Target: a nucleotide-binding protein from the Microgenomates group.

Target sequence: MIRVVLDTNVLISALISKSSAPQKLYRAFTKQRFLLIASPLILEEVEDVINRERLIKYHKLTPKQRRIMEQLAELSYVVLGTVSSEELVVQRDPEDDKFLWCAIEGKADYIISGDHHLLDLKEYEGVKILSPHDFLTILEKNQ

Starting binder sequence: MVEHLRELTPEEAAAELRRDGVTDFDPESAHAVLYRQDGEITAYILIRTSEGKRLFVIRGRNFRRR

Backbone model:
């Protein structure tokens, strides 16, 4: 099974966007066409973003959002191992380093991101970095 | 920098949740870590509740290991 880390923006888009590509990615996740690799830091960030001010009327997760976070925790492989480095790999956005560390700890095949700082790396320690479009192309070829 | 300090035992994780008044969980399902982030120690506790698997985040506690 393909092992994949999704950056936060890709994951949020898959969870709440009505657009075709994000919905295809979410369906692939729930149907287990790939194994989502996550960490407590990534799950916390997703929860924080979902609870953020673009949903200003909601200070707490709605029942639907809570169920989504529970589904992420149930269906993801959550790594608890070492996350560290004093030297940052992604210079303009050091918070992106958590996706690199998660991928290494979880032995991911891919990191999926729309962020140019991650995409420009192309590969990090054997983990390939792809756009959502390129990843969906891979999934469609494998049916 | 985020630094992995140690894992919490299921017993330690359960004790932290009970201190916050959380009692709806299966202690034996706990997977928990302590991280240090910007000088603050945070406990992340992934554990099964009656409503499914859930992540609890606890900050600002004095964690000691003896």

Nothing here is measured in a lab: every structure and every effect on binding is a computed prediction.

## Mutant 1: positions 51, 55 and 59

The starting binder is the first baseline. Its Glu51 sits near the target's like-charged Glu70, its Leu55 rests against the target's Pro40, Leu43 and Glu44, and its Arg59 forms a salt bridge with that same Glu44. Are Glu51→His, Leu55→Lys and Arg59→Lys together beneficial, detrimental or neutral?

Result: Strongly detrimental, by prediction. The model cannot place this mutant reliably. Putting charged lysine on a partly nonpolar patch may outweigh any relief from repulsion, though the swaps cannot be judged separately.

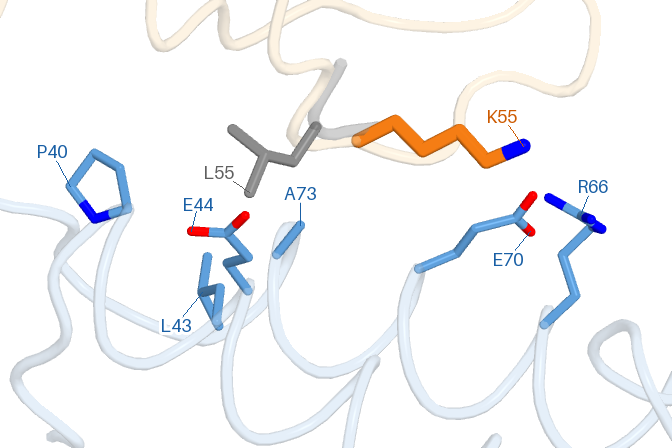
Leu55→Lys, overlaid on the baseline near the target's Pro40, Leu43 and Glu44, with the old side chain gray, the new one orange and target residues blue. Dashes in these pictures mark polar contacts in a single prediction; a bond that most other predictions lack is treated as absent in the text.

## Mutant 2: positions 3, 4 and 31

The binder's Glu3 has no lasting contact, while His4 touches the target's Gly81 and Thr82, and His31 its Leu80. In what direction, if any, would Glu3→Arg, His4→Phe and His31→Phe move binding?

Result: Sharply upward, as predicted, making this the baseline. Arg3 pairs with the target's Glu86, Phe4 adds contact with its Leu80, and Phe31 reaches its Val78. Phenylalanine probably covers this greasy loop better than polar histidine does, but the three swaps share the credit.

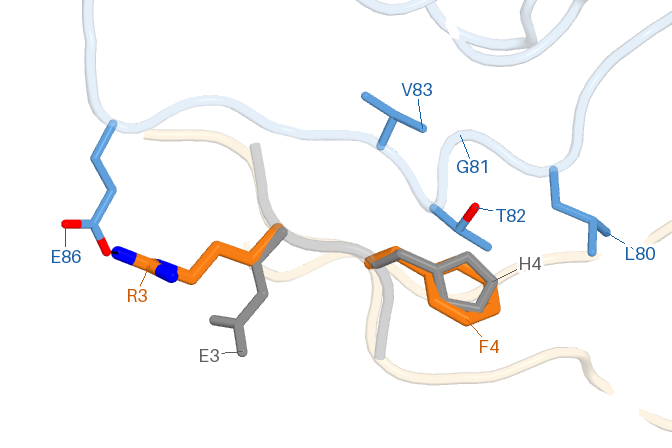
His4→Phe and Glu3→Arg beside the target's Leu80, Gly81, Thr82 and Glu86.

## Mutant 3: position 53

Lys53, in the binder's fourth strand, lies against the target's Ala73 and Glu74. Would you estimate that Lys53→Phe strengthens, weakens or preserves binding?

Result: Strengthens, by this estimate, and the swap is kept. The ring covers the target's Met69, Glu70 and Ala73, and the backbone hydrogen-bonds to Glu70. The binder's Leu46 also meets the target's Ala73, and its Arg48 pairs with the target's Glu70. Despite its acidic residues, this helix face seems to reward burial of its nonpolar parts.

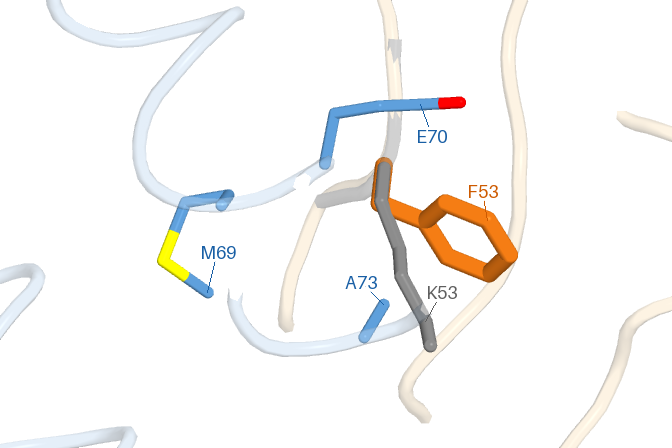
Lys53→Phe at the target's Met69, Glu70 and Ala73, with the old binder overlaid on the new pose.

## Mutant 4: positions 2, 3 and 4

The binder's Val2 touches the target's Leu41 and hydrogen-bonds through its backbone to the target's Ser84 and Ser85. Arg3 now only grazes that Ser84, and Phe4 covers the target's Leu80 to Thr82. Would Val2→Pro, Arg3→Tyr and Phe4→Met hurt binding?

Result: Yes, they are predicted to hurt badly, and no dependable complex emerges. Proline lacks a backbone NH and distorts strands, which could disrupt those hydrogen bonds. Losing the ring at position 4 may contribute too.

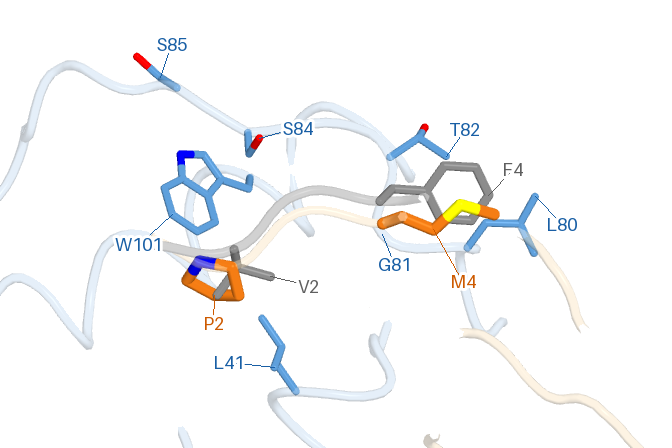
Val2→Pro and Phe4→Met near the target's Leu41, Leu80, Ser84 and Ser85.

## Mutant 5: positions 31, 48 and 51

The binder's Phe31 covers the target's Val78 and Leu80, Arg48 pairs with its Glu70 and Glu74, and Glu51 brushes its Arg66. With Phe31→Asn, Arg48→Lys and Glu51→Ala, does the mutant bind more tightly than the baseline?

Result: No, far less tightly in the prediction, with its placement uncertain. Asparagine is a poor partner for valine and leucine, and lysine may bridge two carboxylates less well than arginine.

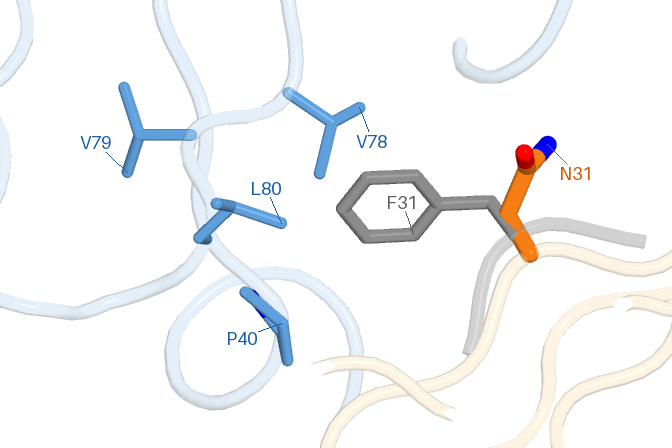
Phe31→Asn, overlaid on the baseline beside the target's Val78 and Leu80.

## Mutant 6: positions 3, 31 and 57

The binder's Arg3 skims the target's Ser84, Phe31 sits on its Val78 and Leu80, and Val57 leans on its Glu44. How would binding shift with Arg3→Glu, Phe31→Arg and Val57→Leu?

Result: It is predicted to weaken greatly, and the model settles on no clear arrangement. A charge against the nonpolar loop is a plausible cause, although the other swaps may share the blame.

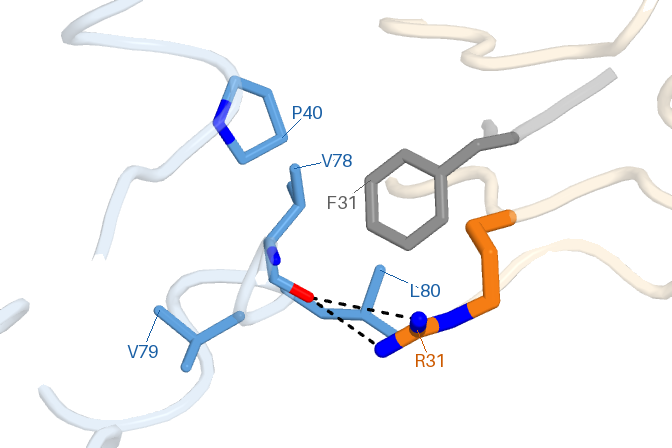
Phe31→Arg beside the target's Pro40, Val78 and Leu80.

## Mutant 7: position 44

The binder's Tyr44 touches the target's Pro40 and Leu41 and hydrogen-bonds to its Glu44. Which label fits Tyr44→Phe: beneficial, detrimental or neutral?

Result: Neutral, by prediction, so the baseline stands. Phe44 rests on the target's Pro40 and Leu43. The binder's Tyr35 takes over the hydrogen bond to the target's Glu44, giving up contacts with its Pro40, Leu80 and Gly81. That handover may be why the hydroxyl is dispensable.

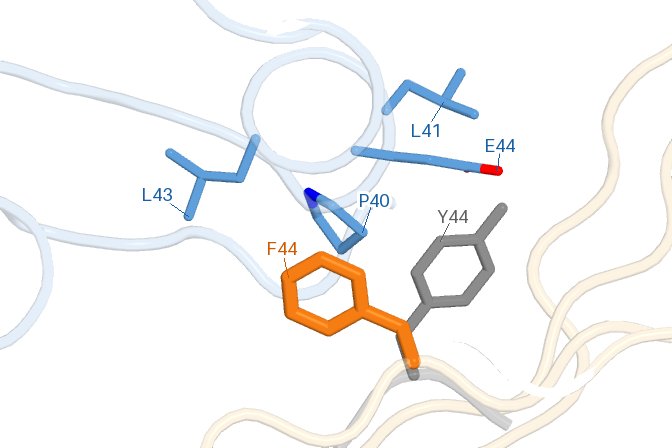
Tyr44→Phe among the target's Pro40, Leu41, Leu43 and Glu44.

## Mutant 8: positions 3, 53 and 55

The binder's Arg3 is just within reach of the target's Ser84, Phe53 covers its Met69, Glu70 and Ala73, and Leu55 meets its Leu43 and Glu44. Which way, if any, would Arg3→Lys, Phe53→Tyr and Leu55→Tyr move binding?

Result: Steeply downward, in the model. Lys3 pairs with the target's Glu86, and Tyr55 spreads across its helices, hydrogen-bonding to the Pro40 backbone. However, Tyr53 loses the target's Met69, and the binder's Tyr44 and Val57 also lose contacts. The bulkier Tyr55 may crowd its neighbours, so new contacts need not mean a better fit.

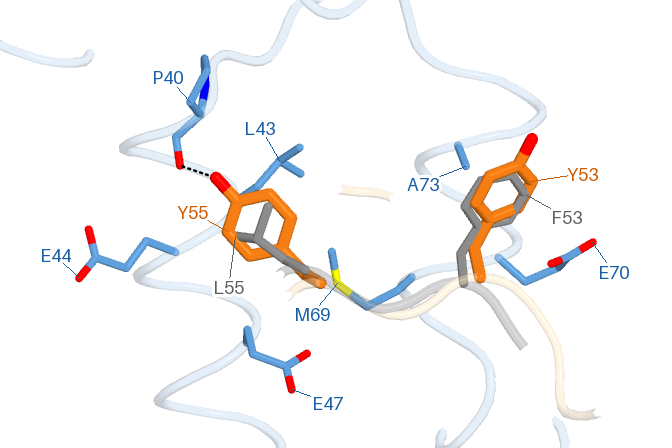
Leu55→Tyr and Phe53→Tyr against the target's Pro40, Leu43, Glu47, Met69 and Ala73.

## Mutant 9: positions 2, 7 and 54

The binder's Val2 meets the target's Leu41, Ser84 and Ser85, Glu7 lies against its Leu80, and Arg54 has no stable partner. What is your estimate for Val2→Leu, Glu7→Asp and Arg54→Leu: stronger, weaker or preserved binding?

Result: Much weaker, by this estimate, with no trustworthy binding geometry. Leucine favors strands less than valine, and the shorter aspartate may fall short of the target's Leu80, but neither explanation is tested alone.

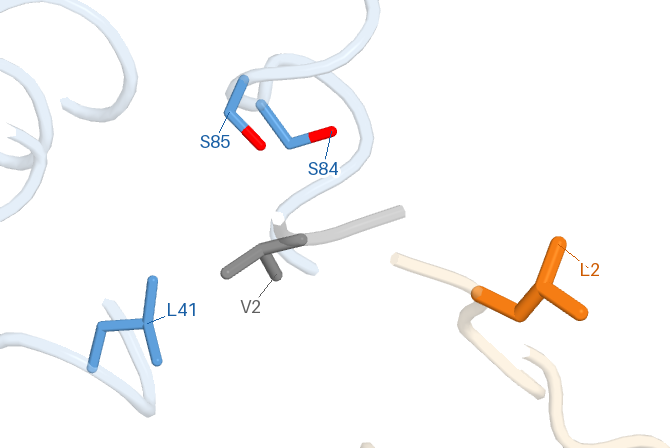
Val2→Leu, overlaid on the baseline near the target's Leu41, Ser84 and Ser85.

## Mutant 10: positions 4, 7 and 51

The binder's Phe4 and Glu7 both touch the target's Leu80, with Phe4 extending over its Gly81 and Thr82. The binder's Glu51 grazes the target's Arg66. Would Phe4→Trp, Glu7→Met and Glu51→Tyr hurt how the binder sticks?

Result: Yes, severely, the prediction says, and the binder's position becomes unclear. Tryptophan might be too large for this spot, but there are no reliable contacts to confirm it.

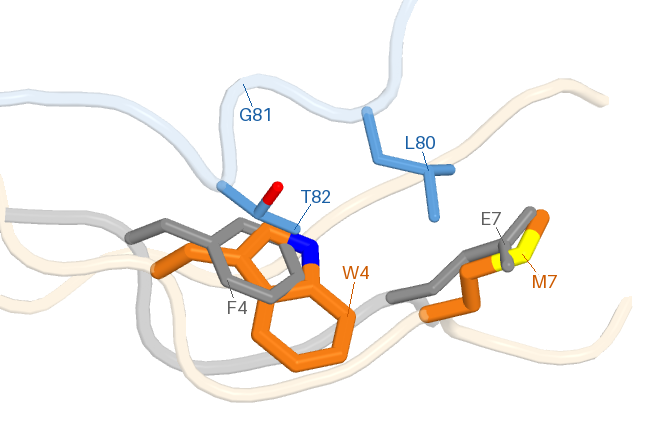
Phe4→Trp and Glu7→Met by the target's Leu80, Gly81 and Thr82.

## Mutant 11: position 59

The binder's Arg59 forms a salt bridge with the target's Glu44. Does the Arg59→Gln mutant bind more tightly than the baseline?

Result: No, it is predicted to bind far less tightly. Gln59 finds no lasting partner, the binder shifts, and its Val2 loses a backbone hydrogen bond to the target's Ser84. This lone swap suggests that arginine's charge and reach help hold the whole binder in register.

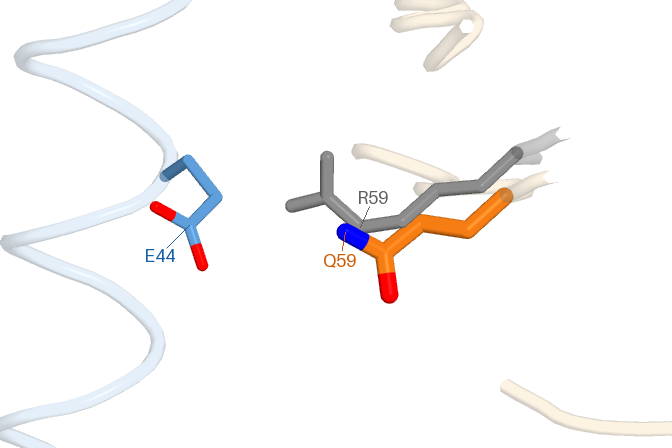
Arg59→Gln opposite the target's Glu44.

## Mutant 12: position 52

Gly52, in a binder loop, makes only faint contact with the target's Glu70. How would binding shift if the binder took on Gly52→Tyr?

Result: It would likely weaken, according to the model. Tyr52 reaches the target's Leu61 and Arg66, but the binder's Phe53 loses the target's Met69. Glycine may allow a bend that seats the neighbouring ring.

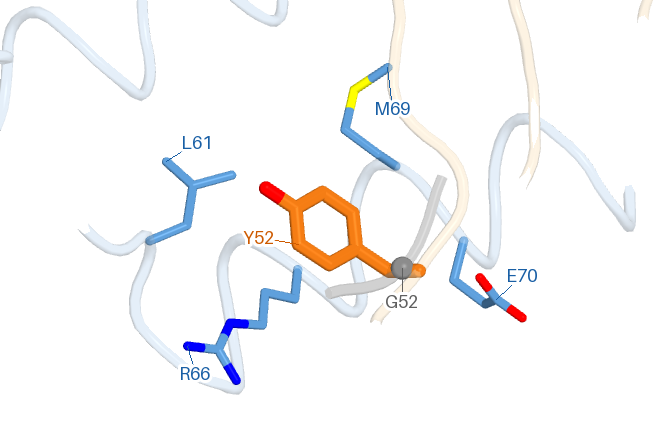
Gly52→Tyr near the target's Leu61, Arg66, Met69 and Glu70.

## Mutant 13: positions 31, 35 and 55

The binder's Phe31 covers the target's Val78 and Leu80, and Leu55 meets its Leu43 and Glu44. The binder's Tyr35 touches the target's Pro40, Leu41 and Gly81 and hydrogen-bonds to its Leu80 backbone. Are Phe31→Leu, Tyr35→Leu and Leu55→Pro beneficial, detrimental or neutral?

Result: Highly detrimental, as computed, with no convincing docked structure. Two rings disappear and proline enters a strand, so both the packing and the binder's fold may suffer.

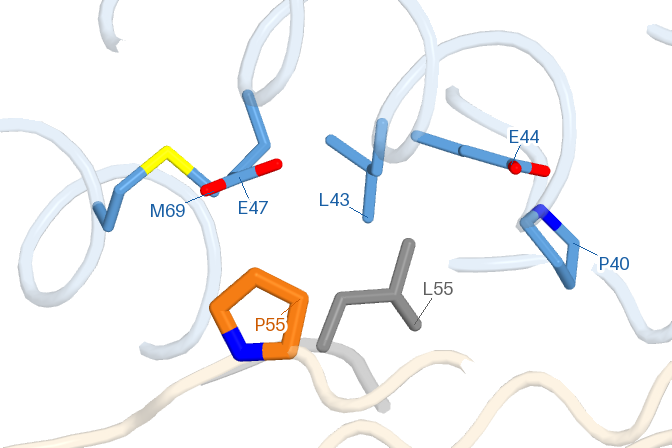
Leu55→Pro near the target's Pro40, Leu43 and Glu44.

## Mutant 14: positions 37, 44 and 55

The binder's Gln37 brushes the target's Leu41, Tyr44 contacts its Pro40, Leu41 and Glu44, and Leu55 its Leu43 and Glu44. In what direction, if any, would Gln37→Lys, Tyr44→Phe and Leu55→Val move binding?

Result: Upward, by prediction, and all three enter the baseline. Val55 fits against the target's Leu43, Glu47 and Met69, Phe44 meets its Pro40 and Leu43, and Lys37 grazes its Glu95. The binder's Val2 gains the target's Trp101, Leu46 gains its Met69, and Tyr35 again switches to its Glu44. Compact, strand-favoring valine may let the surfaces settle together. Tyr44→Phe was neutral alone, but the individual contributions here remain unresolved.

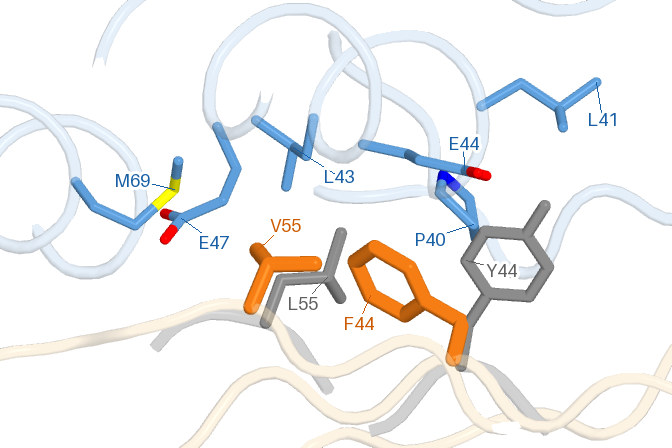
Leu55→Val and Tyr44→Phe against the target's Pro40, Leu43, Glu47 and Met69.

## Mutant 15: position 44

The binder's Phe44 rests on the target's Pro40 and Leu43. Would you expect Phe44→Val to strengthen, weaken or preserve binding?

Result: Weaken it greatly, by this estimate. Val44 touches the target's Pro40 and Glu44. The binder's Leu46 trades the target's Met69 and Ala73 for its Leu43, and Phe4 loses the target's Leu80. Since tyrosine and phenylalanine both serve here, the ring probably fills a space that valine cannot.

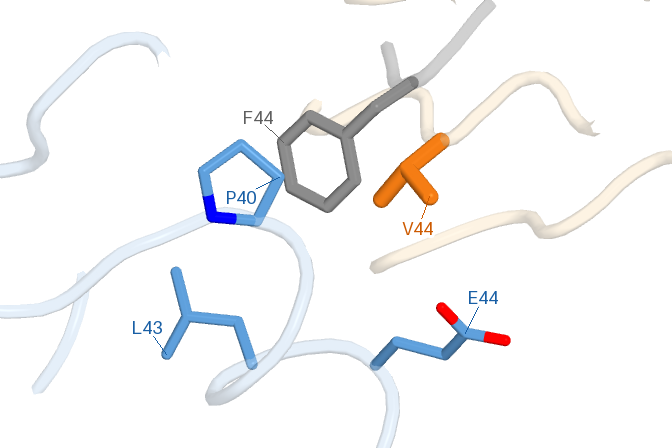
Phe44→Val beside the target's Pro40, Leu43 and Glu44.

## Mutant 16: positions 31, 53 and 54

The binder's Phe31 covers the target's Val78 and Leu80, Phe53 covers its Met69, Glu70 and Ala73, and Arg54 now pairs with its Glu47. Would Phe31→Val, Phe53→Asn and Arg54→Asn hurt binding?

Result: Yes, a large loss is predicted. Val31 scarcely reaches the target's Leu80, and Asn53 keeps only its Ala73, adding a backbone hydrogen bond to its Glu74. The salt bridges from binder positions 54 and 48 to the target's Glu47 and Glu70 vanish. Reduced nonpolar cover and lost charge pairs probably both contribute.

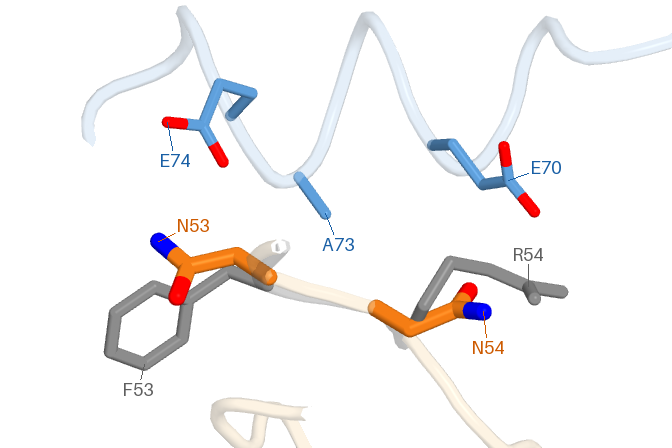
Phe53→Asn and Arg54→Asn near the target's Glu70, Ala73 and Glu74, with the old binder overlaid on the new pose.

## Mutant 17: position 33

Val33, in the binder's second strand, touches the target's Pro40 and Leu80. Does Val33→Leu give tighter binding than the baseline?

Result: No, far looser in the prediction, and the model cannot seat the binder with confidence. Both side chains are nonpolar, so shape is the likely issue: leucine may be too long for a snug site.

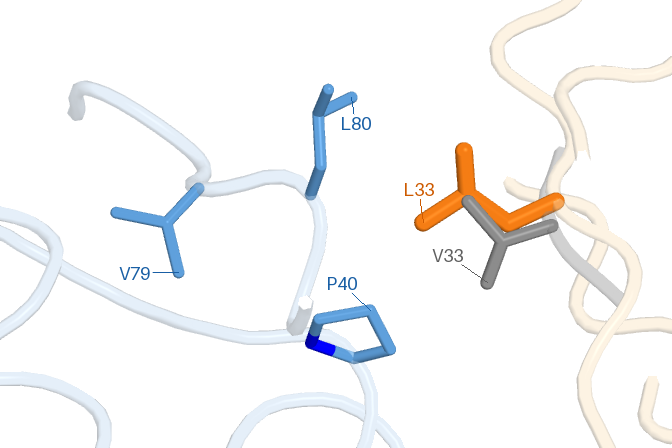
Val33→Leu by the target's Pro40, Val79 and Leu80.

## Mutant 18: position 7

Glu7, in the binder's first strand, lies against the target's Leu80. How would binding shift with Glu7→His?

Result: It is expected to weaken sharply. His7 still touches the target's Leu80, so the contacts leave this loss unexplained.

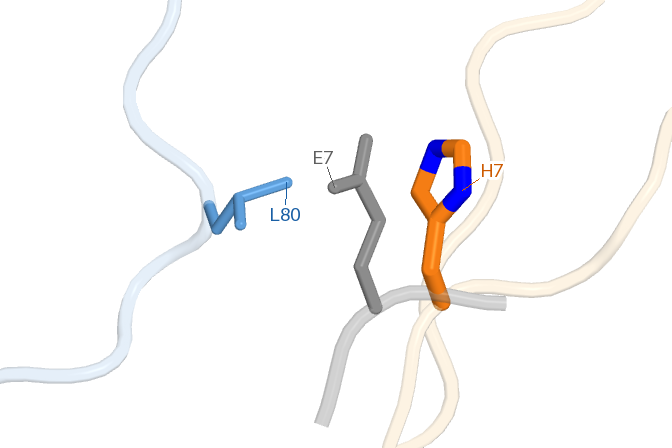
Glu7→His next to the target's Leu80.

## Mutant 19: positions 1, 46 and 59

The binder's Met1 skims the target's Ser85 and Glu86, Leu46 rests on its Met69 and Ala73, and Arg59 pairs with its Glu44. Which label fits Met1→Lys, Leu46→Ile and Arg59→Ile: beneficial, detrimental or neutral?

Result: Strongly detrimental, by prediction. Lys1 has no stable contact, Ile46 trades the target's Met69 for its Val78, and Ile59 hardly reaches its Glu44. The binder's Lys37 pairs with that glutamate instead, but Phe53 slips off the target's Met69 and Glu70. Losing Arg59 is a likely contributor, as it was costly alone.

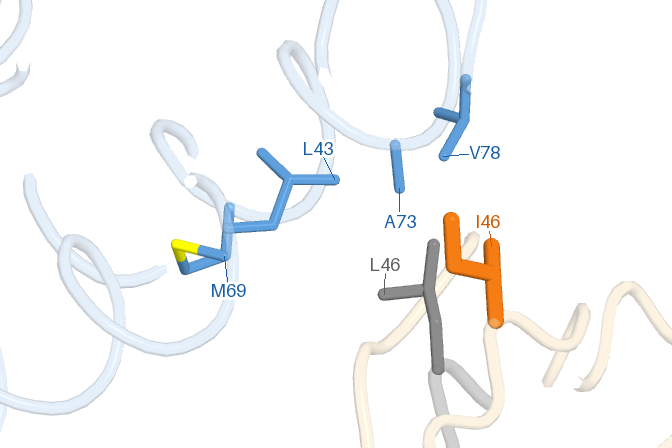
Leu46→Ile among the target's Leu43, Met69, Ala73 and Val78.

## What the predictions favor

The best design is mutant 14, with a confidently modelled interface and predicted binding far stronger than the start. It carries Glu3→Arg, His4→Phe, His31→Phe, Gln37→Lys, Tyr44→Phe, Lys53→Phe and Leu55→Val.

Final binder sequence: MVRFLRELTPEEAAAELRRDGVTDFDPESAFAVLYRKDGEITAFILIRTSEGFRVFVIRGRNFRRR

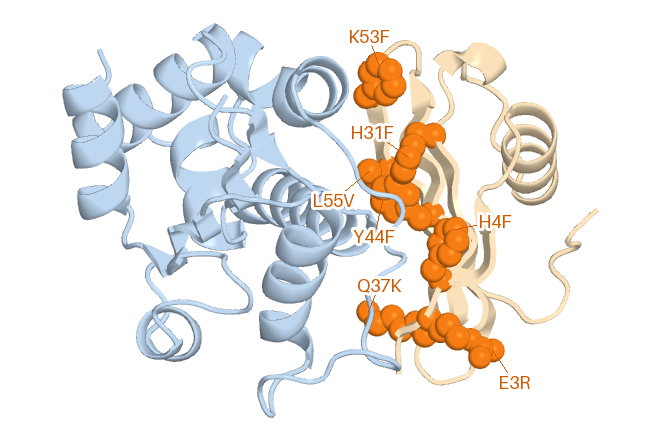
The final complex, with the target pale blue, the binder pale orange and side chains that differ from the start shown as orange spheres.

The predictions favor closely fitted nonpolar side chains on the binder's strands. Single swaps support an aromatic ring at binder position 44 over the target's Pro40 and Leu43, phenylalanine at 53 over its Met69 and Ala73, and valine at 33 against its Pro40 and Leu80. Grouped swaps suggest phenylalanines at binder positions 4 and 31 for the target's Val78 to Thr82 loop, and compact valine at 55 for its Leu43 and Met69. The binder's Val2, Tyr35 and Leu46 complete this surface, though none is tested alone.

The target's acidic residues appear to want arginines. The best supported is the binder's Arg59, facing the target's Glu44, while Arg48 and Arg54 pair with the target's Glu70 and Glu47. The predictions also favor keeping the binder's Gly52 and, for unclear reasons, its Glu7.

They argue against removing the charge at binder position 59, shrinking the ring at 44, or adding bulk at 33 or 52. More tentatively, they discourage prolines in the strands and polar or charged replacements for the rings that cover the target's nonpolar patches.